# Swapping side chains on a minibinder for a bacterial PIN domain

The target is a bacterial PIN domain-containing protein.

Target sequence: MIYFLDTSYLVALTHSRDQFHQEAVSISKTLIQPIRLVTTSAVLMEFANMLSSPHLRGKAFNYIQLLKNDIHTEIVCVSEEQFESGLIMFGKYHDKEWGLVDCLSFLVMKEKGITLALTSDDHFEQAGFTTLLQL

Starting binder: SLEEKKKEMYKILKKFLKQFLKDDDDDDDDFDDDDDDDDDDDRADDIIDEVAEYYFTQLAGGKMSLIQIIGDVTEILQKLKQ

Every structure and every judgment about binding here comes from computation, not from experiment.

## Step 1: D29E

The starting design is the first parent. Its Asp29 lies in an acidic loop and makes no lasting contact with the target. With glutamate there, predicted affinity holds level, and the parent stays. Glu29 finds no partner either, so the same charge on a longer side chain seems to matter little.

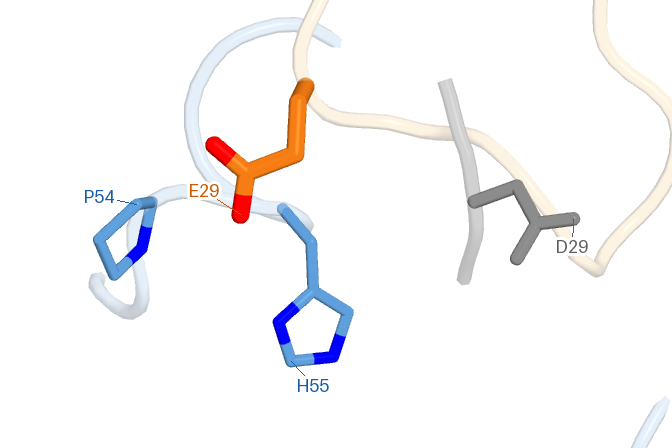
D29E near target Pro54 and His55, with the old binder overlaid on the new model, the old side chain gray, the new one orange and target residues blue. Throughout, dashed lines are the polar contacts of just the one model drawn; the description keeps to bonds found in a majority of the models.

## Step 2: I70V

Binder Ile70, in helix 3, rests against target Leu13 and Tyr63. Computed binding is about the same with valine, and the swap is not kept. Val70 reaches both residues, suggesting that this hydrophobic contact can spare a carbon.

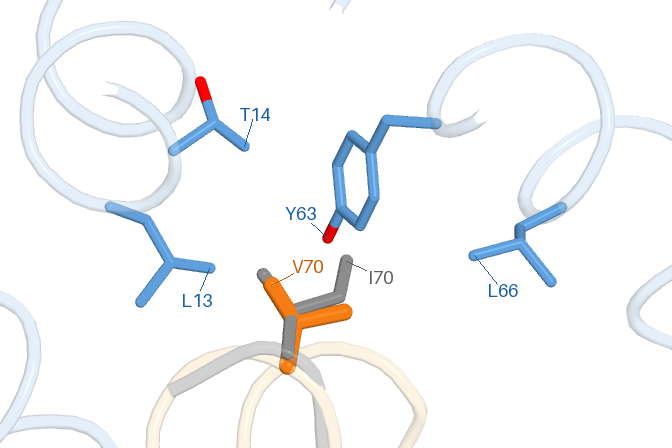
I70V with target Leu13, Thr14, Tyr63 and Leu66.

## Step 3: L59Y, L66R, T74S

In the parent, Leu59 of helix 2 makes a backbone hydrogen bond to target His72. On helix 3, binder Leu66 meets target Leu66, Leu67 and Asp70, while Thr74 touches target His21. Predicted affinity falls sharply, and the swaps are discarded.

The variant cannot be placed reliably on the target. Putting arginine's charge against two leucines is a plausible cause, though no swap is isolated.

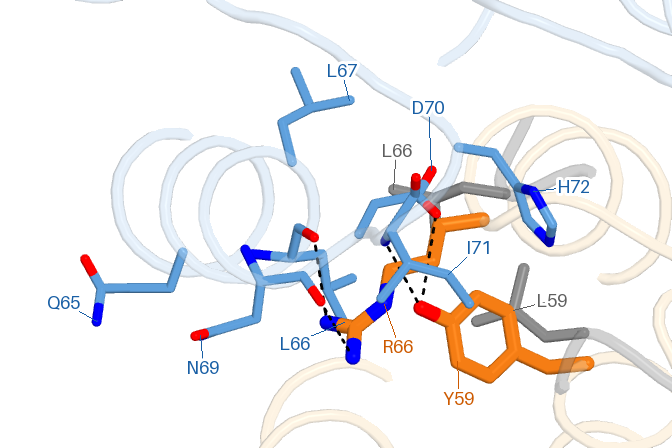
L66R and L59Y with target Gln65, Leu66, Leu67 and Asn69 through His72.

## Step 4: D27L, G62A, Q68D

Among the binder's loop residues, Asp27 has no regular partner and Gly62 only grazes target Gln33. Gln68, in helix 3, lies against target Ser28 and hydrogen-bonds to its backbone. This variant comes out behind in the prediction and is dropped.

Its position on the target is uncertain. Aspartate is shorter than glutamine and cannot donate a hydrogen bond to a backbone carbonyl, which may matter, but the other swaps could share the blame.

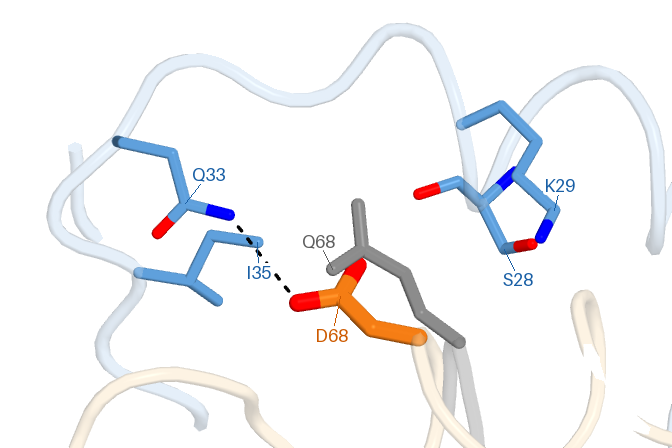
Q68D with target Ser28, Lys29, Gln33 and Ile35.

## Step 5: G62A, L66I, E75D

Binder Gly62 skims target Gln33, and binder Leu66 sits against target Leu66, Leu67 and Asp70. Glu75, in helix 3, touches target Val25 and forms a salt bridge with Lys29. Together the swaps leave predicted affinity unchanged, so the parent stands.

The binder shifts. Ala62 meets target Ile71 and makes a backbone hydrogen bond to His72, while Ile66 keeps leucine's partners and adds a backbone hydrogen bond to Asp70. Asp75 retains the salt bridge but loses Val25. Helix 1 gains target Lys59 and more contact with Asn62, but loosens near Asn69 and Ile71. Gains and losses may simply cancel.

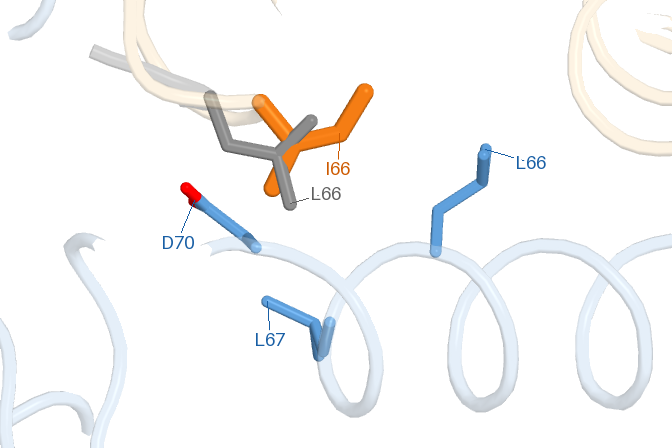
L66I with target Leu66, Leu67 and Asp70.

## Step 6: L66N, Q68N, Q78T

All these swaps fall on helix 3. Binder Leu66 contacts the target's Leu66, Leu67 and Asp70, Gln68 hydrogen-bonds to the backbone of target Ser28, and Gln78 to target Gln22. Computed binding goes down steeply, and the variant is set aside.

No dependable arrangement of the complex emerges. As in step 3, a polar residue replaces Leu66, hinting that this site needs a hydrophobic one. Shortening both glutamines could also cost their hydrogen bonds.

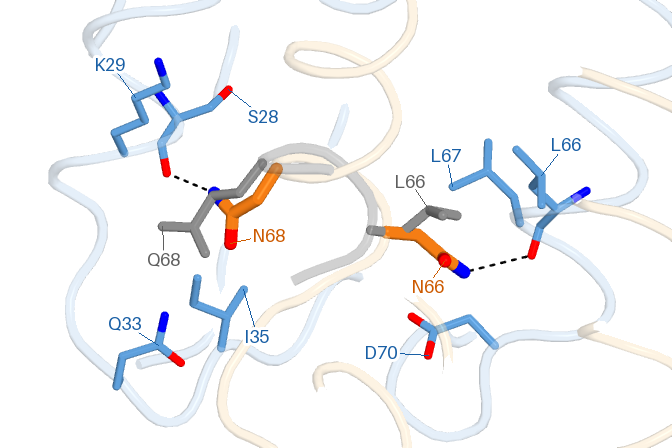
L66N and Q68N with target Ser28, Lys29, Gln33, Ile35, Leu66, Leu67 and Asp70.

## Step 7: L2I

Binder Leu2, at the start of helix 1, leans on target Ile71. Isoleucine is expected neither to help nor to hurt, and leucine stays. Ile2 only brushes Ile71, so this peripheral contact probably contributes little.

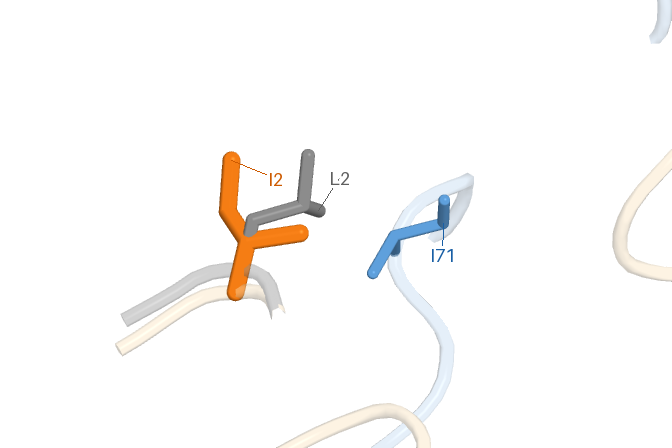
L2I beside target Ile71.

## Step 8: L59F

Binder Leu59 engages the target through its backbone hydrogen bond to His72. With phenylalanine, predicted affinity rises sharply, and this variant becomes the parent.

The ring lies against target Leu66, Asn69 and Asp70. The binder shifts too: Ile12 reaches target Asn62 and Phe16 reaches Lys59 and Asn62, while Leu2, Glu8 and Met9 give up contacts. Similar helix 1 changes brought no predicted benefit in step 5, so the likelier explanation is the ring itself, a broad nonpolar face covering target surface that leucine missed.

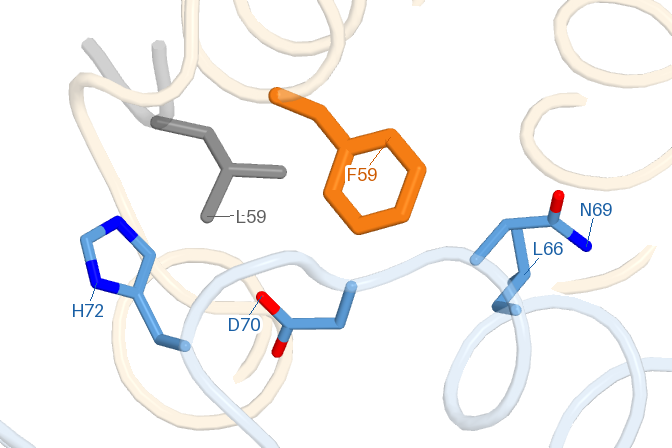
L59F with target Leu66, Asn69, Asp70 and His72.

## Step 9: L66I

In the new parent, binder Leu66 nestles among target Tyr63, Leu66 and Leu67, with a backbone hydrogen bond to Asp70. The isoleucine variant comes out far behind in the prediction and is not kept.

Ile66 touches only target Leu66 and Asp70, and the binder moves, with helix 1 regaining several of its starting contacts. This swap was tolerated in step 5, with Leu59 and other swaps present. Isoleucine branches closer to the backbone, a shape that may fit poorly in the arrangement adopted with Phe59.

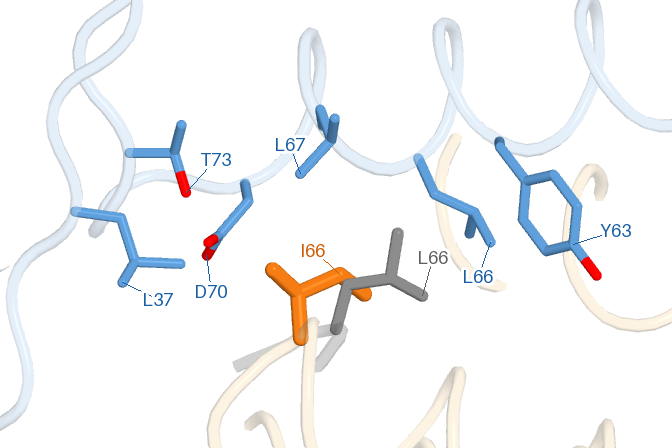
L66I with target Leu37, Tyr63, Leu66, Leu67, Asp70 and Thr73.

## Step 10: K7R, I12L, F16L

On helix 1, binder Lys7 has no lasting target contact, Ile12 meets target Asn62, Gln65 and Leu66, and Phe16 spans target Lys59, Asn62, Tyr63 and Leu66. The combination is expected to hurt badly, so the parent is retained.

Arg7 remains unengaged, Leu12 trades Asn62 for Asn69, and Leu16 keeps only Tyr63. The binder slides, and its Phe59 loses target Leu66 and Asn69. Removing the broad ring at position 16 is the leading suspect, although this step cannot separate the swaps.

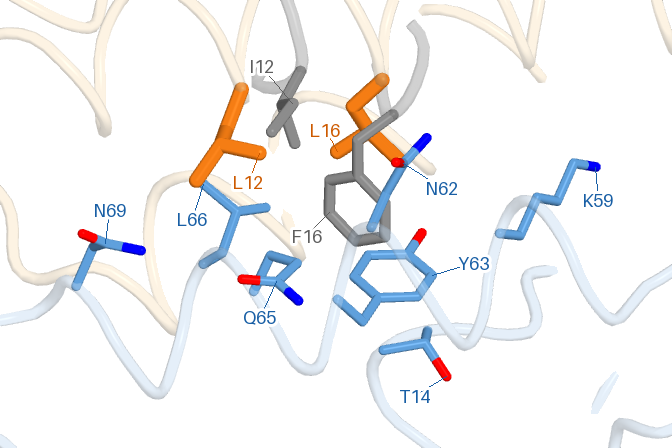
F16L and I12L with target Thr14, Lys59, Asn62, Tyr63, Gln65, Leu66 and Asn69.

## Step 11: F16P

Binder Phe16, with its contacts from target Lys59 to Leu66, is now swapped alone. Predicted affinity falls a long way, and phenylalanine stays.

Pro16 makes no sustained contact, and nearby binder Gln19 and Phe20 lose their hold on target Asn62 and Thr14. Proline removes the aromatic surface and also lacks the backbone NH that a helix relies on, so both lost packing and a disturbed helix may contribute.

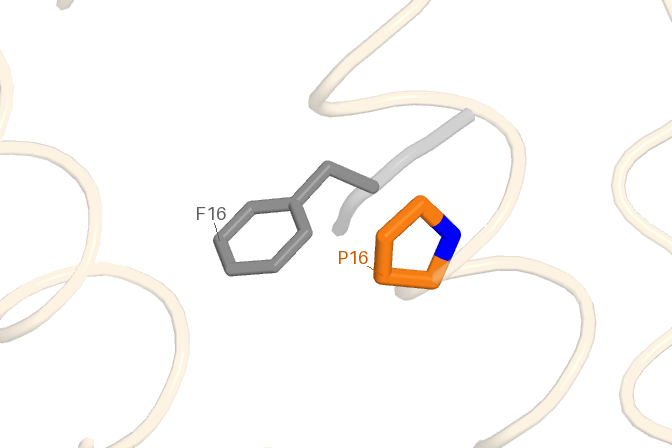
F16P, with the old binder overlaid on the new model and no target residue near enough to draw.

## Step 12: L13F, F20L, Q78R

On helix 1, binder Leu13 touches target Leu66, and Phe20 touches target Thr14. On helix 3, Gln78 now barely reaches target His21 and Gln22. Computed binding goes up, and the variant takes over as parent.

Phe13 and Leu20 keep their predecessors' partners, Arg78 hydrogen-bonds to Gln22, and binder Ile70 gains target Thr14. Arginine's longer reach could help, as could a snugger hydrophobic fit, but the credit belongs to the set.

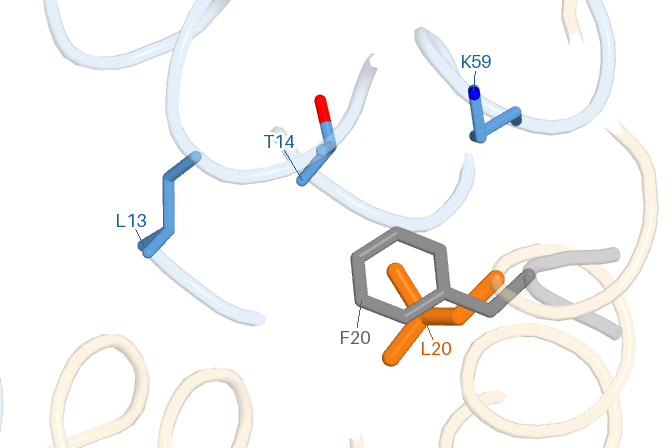
F20L with target Leu13, Thr14 and Lys59.

## Step 13: D28F

Binder Asp28 sits in the acidic loop without a steady partner on the target. Predicted affinity scarcely moves with phenylalanine, and the parent is unchanged. Phe28 is equally unengaged; an aromatic ring presumably helps only where it has a surface to cover.

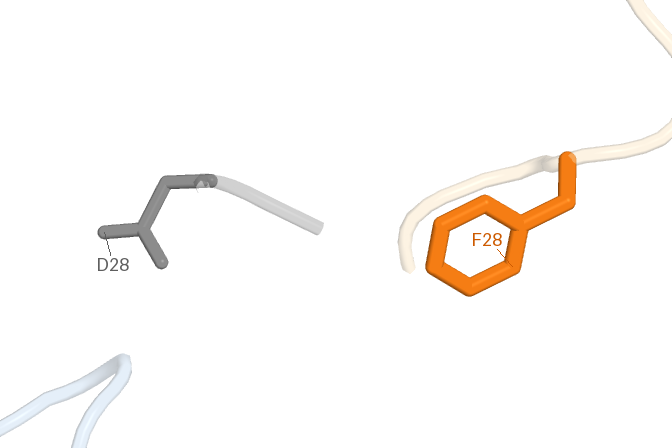
D28F, with the old binder overlaid on the new model and no target residue within drawing range.

## Step 14: I12L

Binder Ile12 currently contacts target Asn62 and Leu66. Leucine comes out even in the prediction and is not adopted. It keeps both partners and adds Gln65, so either shape appears to fit. This strengthens the suspicion about F16L in step 10, though the parent has since changed.

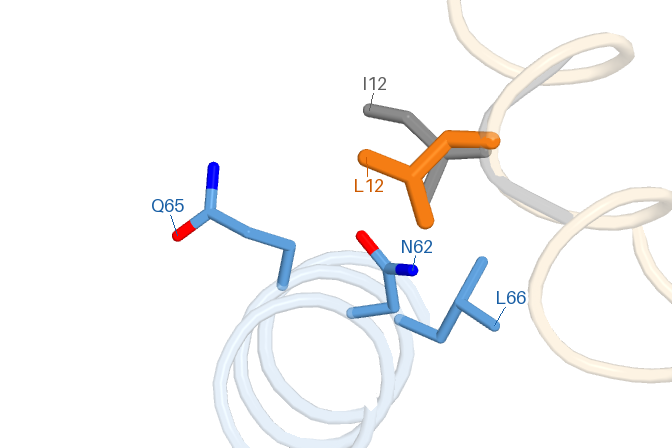
I12L with target Asn62, Gln65 and Leu66.

## Step 15: T74I

Binder Thr74 lies against target Val25 in this parent. With isoleucine, computed binding stays about where it was, and threonine remains. Ile74 reaches target His21 as well as Val25, but an added contact need not bring a predicted gain.

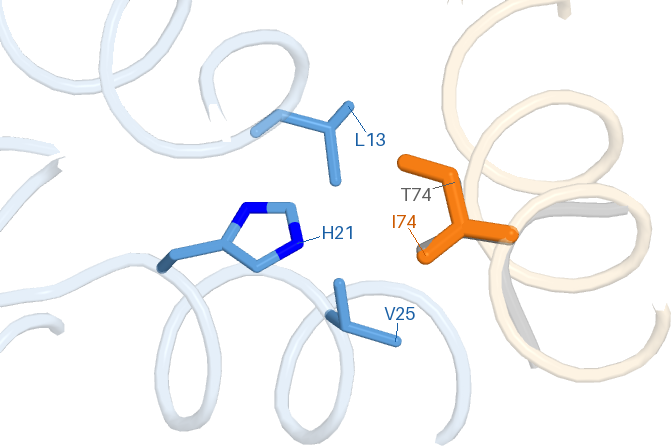
T74I with target Leu13, His21 and Val25.

## Step 16: G62E

Binder Gly62 now makes a backbone hydrogen bond to target His72. Glutamate has no clear effect on predicted affinity and is not carried forward. Glu62 preserves that bond and touches target Ile71. Because the bond uses the main chain, the side chain may be fairly free to vary.

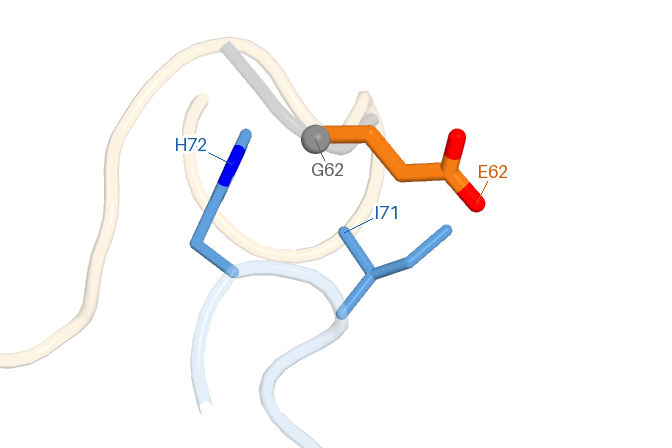
G62E with target Ile71 and His72.

## Step 17: Q19H

Binder Gln19, in helix 1, rests on target Lys59 and hydrogen-bonds to Asn62. The histidine variant finishes level with the parent in the prediction, so glutamine stays.

His19 contacts target Gly58 and Lys59 and hydrogen-bonds to the Lys59 backbone instead, apparently an even trade. A new salt bridge between binder Asp23 and target Arg17 does not tip the balance.

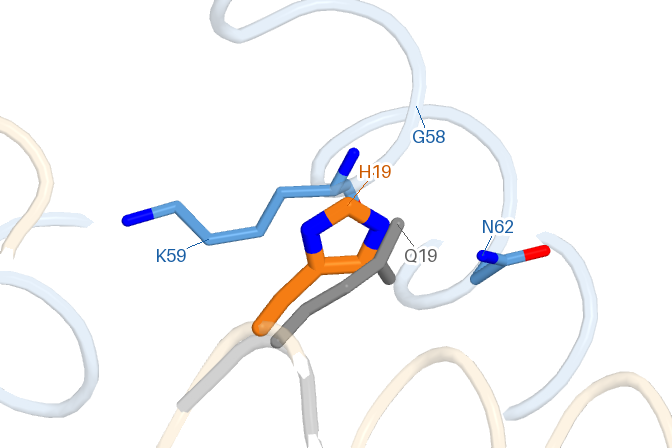
Q19H with target Gly58, Lys59 and Asn62.

## What this target wants from a binder

The best design is the parent from step 12, carrying L13F, F20L, L59F and Q78R. Its predicted affinity is far above that of the start, and its interface is modelled with confidence.

Final binder: SLEEKKKEMYKIFKKFLKQLLKDDDDDDDDFDDDDDDDDDDDRADDIIDEVAEYYFTQFAGGKMSLIQIIGDVTEILRKLKQ

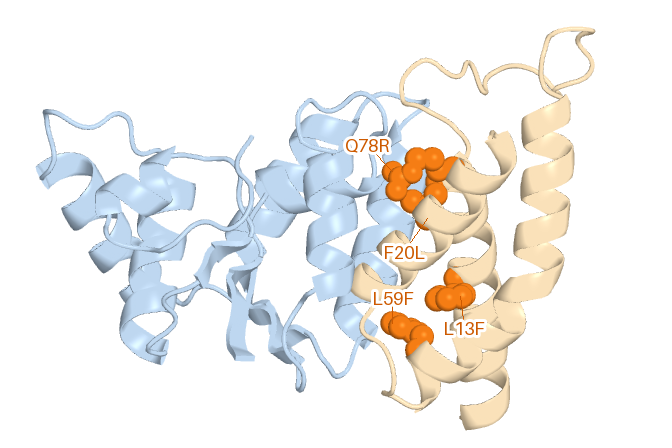
The final complex, with the target pale blue, the binder pale orange and side chains that differ from the start as orange spheres.

The predictions favor nonpolar cover around target Tyr63, Leu66 and Leu67. The best-supported choices in the binder are phenylalanine at 59, phenylalanine at 16 and, alongside Phe59, leucine at 66. Binder Met9, Ile12 and Phe13 also gather around target Leu66. Binder Ile67 and Ile70 extend the hydrophobic surface toward target Leu13, though position 67 is never varied. Positions 12 and 70 each tolerate a similar aliphatic residue.

Around this core, the models pair binder Gln19 with target Asn62, Glu75 with Lys29 and Arg78 with Gln22, so these sites seem suited to hydrogen-bonding or charged side chains. Arg78 is favored only together with Phe13 and Leu20. Swaps at binder positions 2, 28, 29 and 62, and isoleucine at 74, make little predicted difference.

The predictions argue against proline at 16 and against isoleucine at 66 once Phe59 is present. Less certainly, because these swaps come in groups, they disfavor a polar or charged residue at 66, leucine at 16 and a shorter side chain at 68.